Researcher: The binder covers a mostly helical surface on a cyclase/dehydrase from Kribbella, possibly one domain of the full protein.

The target sequence is: MAESIAESIDVETPVSVAYRRWNEFASFPEYMEGVDDVRGSDEIHSHWVTSFGGVVREFDATITDQEPGERIAWVCSSGPLRAGSVTFAPVTDRRTRITVQLELEPHGLAENFAEKTGILHRMVVADMYRFKNVVEAETQDPAPSPASSAQLS

The starting 88-residue minibinder is: SWDDLIKDIEDLRDYAKDAADKLKEADDAELKKEIKDSAKTLQDLIDDYNNGLVEENDKTYTKYLTAYQRSANVLIRYAIEIVEPRNQ

Folding the sequences together gives this model.
Amino acid sequence: MAESIAESIDVETPVSVAYRRWNEFASFPEYMEGVDDVRGSDEIHSHWVTSFGGVVREFDATITDQEPGERIAWVCSSGPLRAGSVTFAPVTDRRTRITVQLELEPHGLAENFAEKTGILHRMVVADMYRFKNVVEAETQDPAPSPASSAQLS
Amino acid sequence: SWDDLIKDIEDLRDYAKDAADKLKEADDAELKKEIKDSAKTLQDLIDDYNNGLVEENDKTYTKYLTAYQRSANVLIRYAIEIVEPRNQ
């Protein structure tokens, strides 16, 4: 039976900046807990190495929807995450509401324990706050380029 | 909310203390130490919050979430390596 997580935060940055920075997912290992490595092979395919409860998992992600400044969605080759999406909604011209939706496949006792106790929700929110802190710091002290550095992948 | 996060941290601290008591050092001394360290870290954070020592902002919220996440990973490992095999 599939489980889903939906979490939202507000980030003090314009929607275009938030979207571009999220697309720099090759940089996630620098600040997200549990993401050990991400390598893109082309515009829609990437390979991920993650850690959860000391268990290392590798999987491929394929982007299924990419609406600039609005939404990105993907599917995973293996669990526990089946699919995910992130939506970006302008609250103001300097504030973006980011909503992460994850679809999980229940399997393994560790994953069921984390979901049942609410641990997984808190882990997702923790990484969303790390993204928030990073992008807000960059917004208040931007690089001197004419465009955001978010165009890496 | 902060109050909701502190409640979850308290629950995780309680689970960690119980796990540390149940896990014998002869079974896995390293994991037992990690669980005890997690319980202490969480307890210190609870105490700081309850004593009014925390300026509530995004950075301190992330600090508390990070401690929760790291302690949760230790306890998930406990569940996988200790509890799950014993329930078979």

How do they meet?

Modeller: The binder's third helix, assisted by its first, lies across a hydrophobic patch around target Phe113 and a charged stretch around target Arg130. Every structure and binding verdict here comes from computation, not experiment.

Researcher: What does Leu23→Ile + Glu84→Ile do to the binder?

Modeller: It is expected to help, and becomes the working design. Binder position 23, in a loop, has no steady target contact, while Ile84 on helix 3 rests against target Leu109, as glutamate does. Binder Gln69 gains hydrogen bonds to target Asp127 and the Met123 backbone. Neither change can be credited alone.

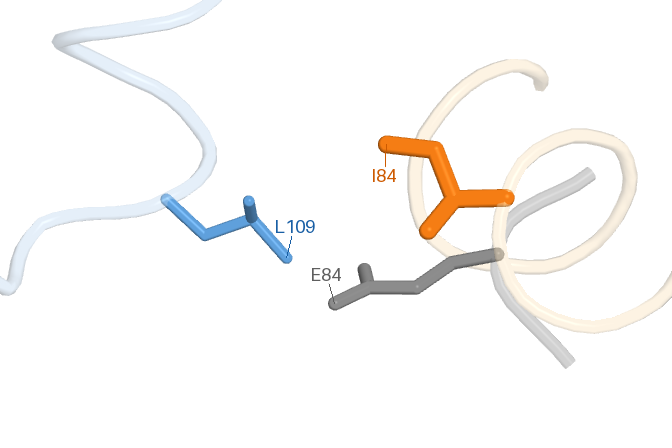
Glu84→Ile beside target Leu109, with the old side chain gray, the new one orange and the target blue. Dashes in these pictures mark polar contacts in a single prediction; the text goes by what most predictions agree on, which may be fewer bonds.

Researcher: And Tyr61→Arg, on helix 3?

Modeller: Predicted binding is much weaker. Arginine still touches target Tyr129 but loses tyrosine's hydrogen bond to target Arg122. A flexible cation may be a poor substitute for a ring between those aromatic and positive neighbours. Tyr61 stays.

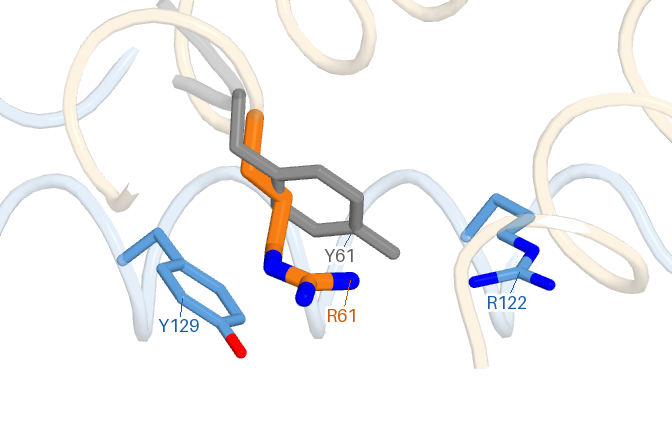
Tyr61→Arg with target Arg122 and Tyr129.

Researcher: What about Asp58→Glu, on the same helix?

Modeller: It is predicted to be tolerated, with no real gain, so Asp58 remains. Either acid forms a salt bridge with target Lys132 while sitting near the like charge of target Glu136.

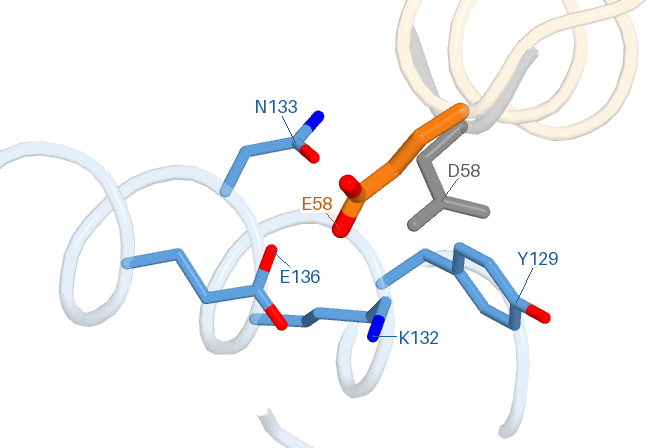
Asp58→Glu with target Tyr129, Lys132, Asn133 and Glu136.

Researcher: How does Tyr61→His + Arg77→His fare?

Modeller: It is far inferior by the score and is dropped. Binder His61 meets target Tyr129 without bonding to Arg122, and binder His77, further along helix 3, only grazes target Gly53 and Gly54, which arginine lies against. Shorter reach could matter at either position.

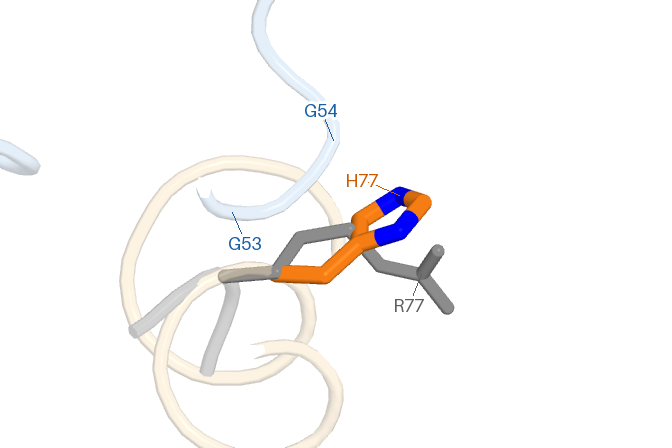
Arg77→His with target Gly53 and Gly54.

Researcher: What happens with Arg13→Tyr, on helix 1?

Modeller: It is expected to hurt, so Arg13 stays. Neither side chain holds a steady contact with the target. Binder Tyr61 and Gln69 lose hydrogen bonds to target Arg122 and the Met123 backbone, respectively, but no direct contact explains the result.

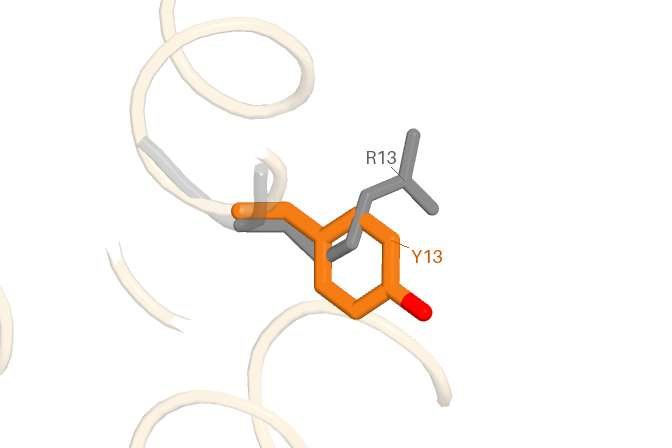
Arg13→Tyr, with no target residue near enough to draw.

Researcher: And Arg70→Gln, on helix 3?

Modeller: That is predicted to be very damaging, and is set aside. Arginine lies against target Glu33 and forms a salt bridge with it, whereas neutral glutamine hardly reaches it. Losing that charge pair is the likely cost.

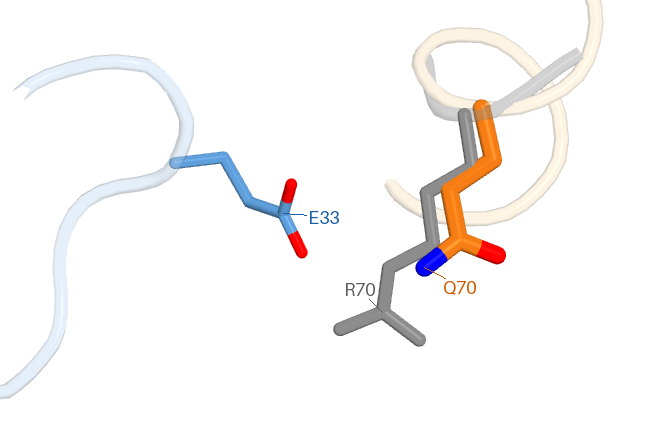
Arg70→Gln with target Glu33.

Researcher: What comes of Asp58→Ile + Ile84→Val?

Modeller: Predicted binding is weaker, so neither is kept. Binder Ile58 touches target Lys132 but cannot form the salt bridge, while the smaller Val84 still meets target Leu109. The missing bridge is a plausible cause, though this pair cannot establish it.

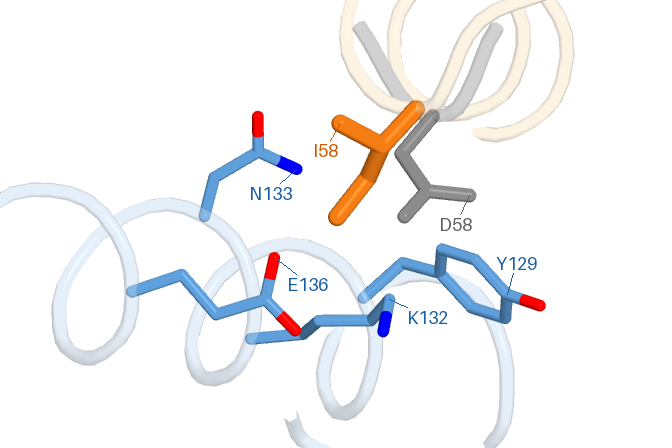
Asp58→Ile with target Tyr129, Lys132, Asn133 and Glu136.

Researcher: How about Ala79→Leu, on helix 3?

Modeller: Predicted binding is stronger, and Leu79 joins the working design. Both residues contact target Phe113, but leucine presumably covers the hydrophobic ring better. Binder Ala72 and Ile80 also pick up target Ile119 and Val55, respectively. The gain comes despite some losses, including binder Tyr61's hydrogen bond to target Arg122.

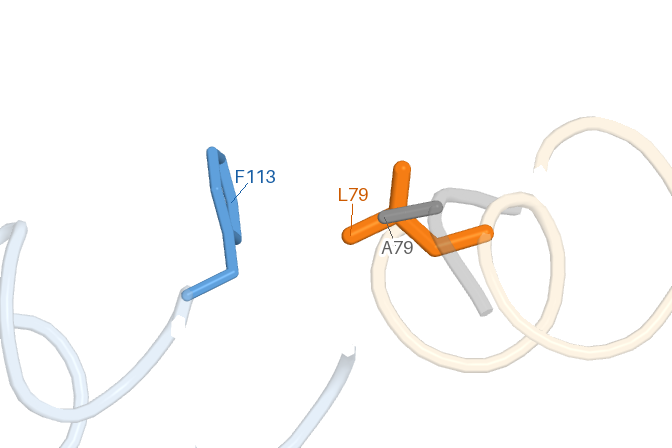
Ala79→Leu with target Phe113.

Researcher: What does Tyr61→Arg do in this working design?

Modeller: It is inferior by the score, so tyrosine remains. Both residues touch target Tyr129, and here there is no hydrogen bond to lose. That suggests tyrosine's shape or lack of charge matters beyond its hydroxyl.

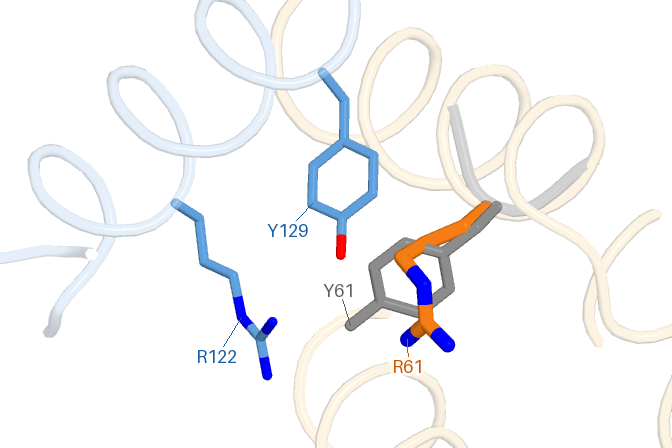
Tyr61→Arg alongside target Arg122 and Tyr129.

Researcher: And Leu65→Phe + Ile80→Tyr, both on helix 3?

Modeller: Predicted binding is about the same, and the working design stands. Binder Phe65 keeps target Ala126 and Tyr129 but trades Val125 for Arg130, while binder Tyr80 adds target Phe52. Binder Asp58 loses its bridge to target Lys132, so gains and losses may cancel.

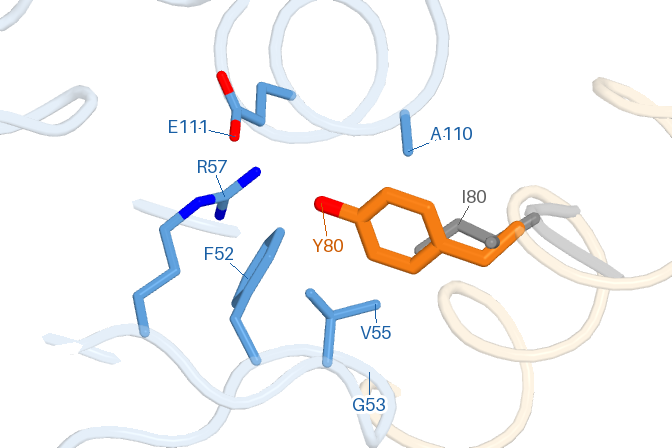
Ile80→Tyr with target residues including Phe52, Gly53, Val55 and Ala110.

Researcher: What about Gln69→Glu + Leu79→Phe?

Modeller: The pair is expected to hurt and is not adopted. Binder Gln69, midway along helix 3, hydrogen-bonds to target Asp127 and Arg130. Glutamate forms a salt bridge with that arginine but puts negative charge beside the aspartate. Repulsion may be responsible, although binder Phe79, which spreads from target Phe113 onto Leu109 and Ala110, could contribute.

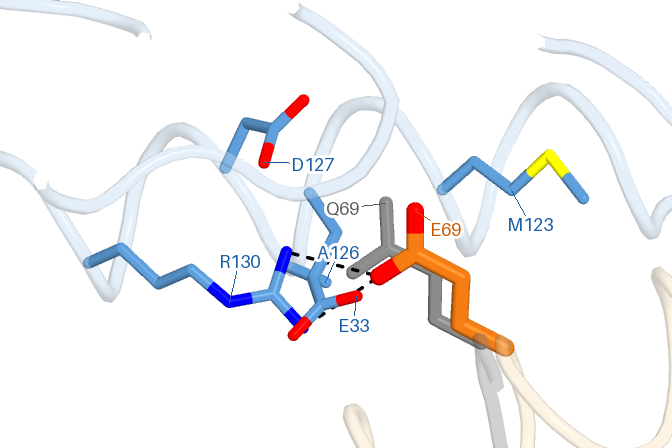
Gln69→Glu with target Glu33, Met123, Ala126, Asp127 and Arg130.

Researcher: How does Tyr68→Arg + Leu79→Tyr turn out?

Modeller: It is predicted to be severely damaging, and both changes are discarded. Binder Tyr68 nestles against target Ile119 and Arg122. Arginine gives up the isoleucine contact and brings two positive charges together, which is probably unfavourable. Binder Tyr79 still meets target Phe113, and its share of the harm is unknown.

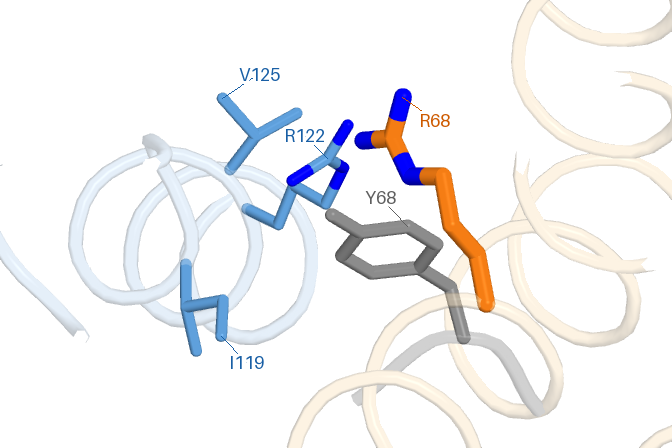
Tyr68→Arg with target Ile119, Arg122 and Val125.

Researcher: And Gln69→Phe alone?

Modeller: Predicted binding is far weaker, so glutamine stays. The ring retains contact with target Glu33 and Met123 but cannot hydrogen-bond to Asp127 or Arg130. This site seems to suit an amide, which both donates and accepts hydrogen bonds, and that also fits the glutamate design.

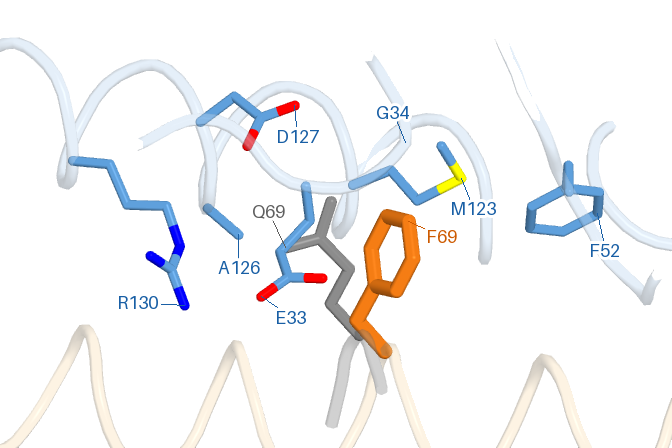
Gln69→Phe with target residues including Glu33, Met123, Asp127 and Arg130.

Researcher: What follows from Asp58→Asn + Leu65→Ala?

Modeller: It is expected to hurt greatly, and is left behind. Binder Asn58 exchanges the salt bridge with target Lys132 for a hydrogen bond to Glu136. Binder Ala65 reaches only target Ala126, losing Val125 and Tyr129. Lost charge pairing, lost hydrophobic cover or both could be responsible.

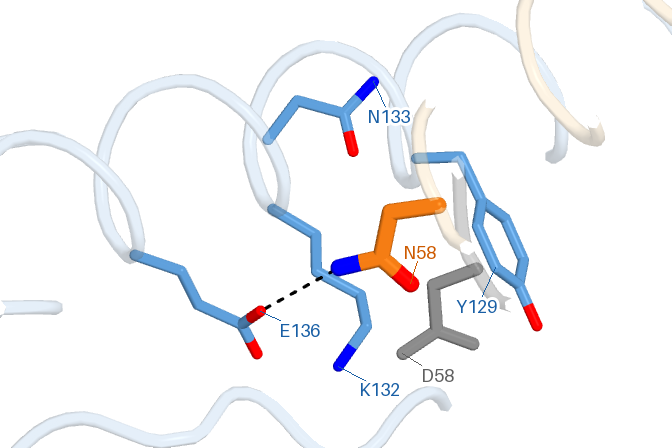
Asp58→Asn with target Tyr129, Lys132, Asn133 and Glu136.

Researcher: How about Leu5→Asp + Tyr61→Trp?

Modeller: That design is inferior by the score and is not kept. Binder Asp5, on helix 1, adds a salt bridge to target Arg122, and binder Trp61 still touches target Tyr129, though binder Thr62 no longer does. These contacts do not clearly explain the decline.

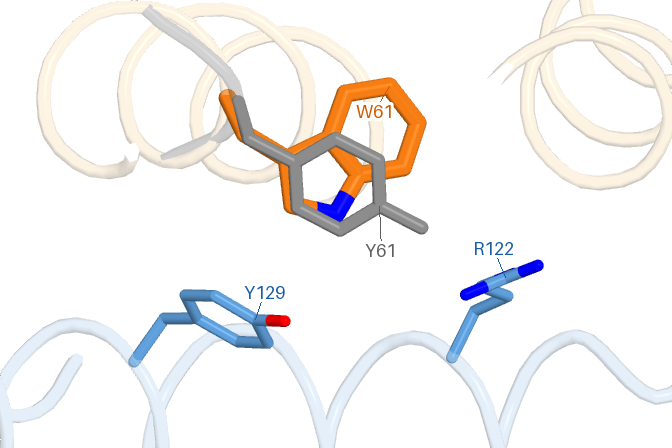
Tyr61→Trp with target Arg122 and Tyr129.

Researcher: And Glu34→Lys + Ile84→Glu?

Modeller: It is superior by the score and becomes the working design. Binder position 34, on helix 2, has no lasting target contact either way. The restored Glu84 touches target Leu109 and now hydrogen-bonds to the backbone of Leu109 and Ala110. Those bonds may help, but both directions of the swap at 84 accompany a gain, each with a second change, so neither residue is shown to be preferable.

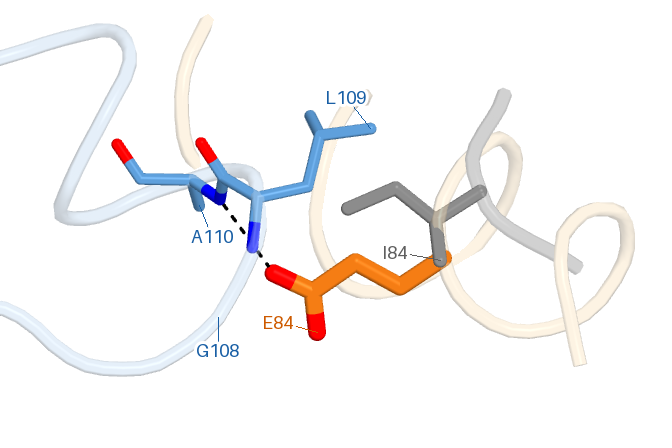
Ile84→Glu with target Gly108, Leu109 and Ala110.

Researcher: Which design is best overall?

Modeller: The one carrying Leu23→Ile + Glu34→Lys + Ala79→Leu relative to the start: SWDDLIKDIEDLRDYAKDAADKIKEADDAELKKKIKDSAKTLQDLIDDYNNGLVEENDKTYTKYLTAYQRSANVLIRYLIEIVEPRNQ

Its predicted binding is much stronger than the starting design's, and its interface is modelled with confidence.

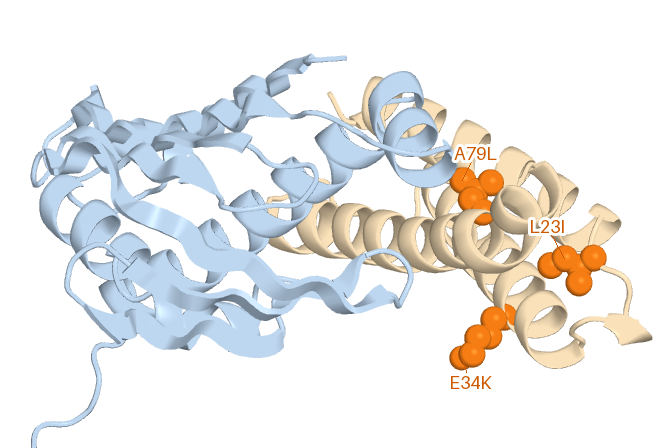
The final complex, with the target pale blue, the binder pale orange and side chains that differ from the start as orange spheres.

Researcher: So what does this target want from a binder?

Modeller: The predictions favour a helix that matches both its polar and hydrophobic regions. Single changes give the clearest support to four binder positions: tyrosine at 61 against target Tyr129, an amide at 69 between target Asp127 and Arg130, a positive side chain at 70 for target Glu33, and leucine rather than alanine at 79 over target Phe113.

Paired changes suggest, less firmly, an acid at binder 58 for target Lys132, a sizeable hydrophobic residue at 65 and tyrosine at 68. Binder Asp8 pairs with target Arg122, and binder Ile76 and Ile80 cover target Phe52 and Val55, though their individual worth is untested.

The predictions argue against placing arginine near target Arg122, putting an acid or a nonpolar ring beside target Asp127, or giving up the salt bridge to target Glu33.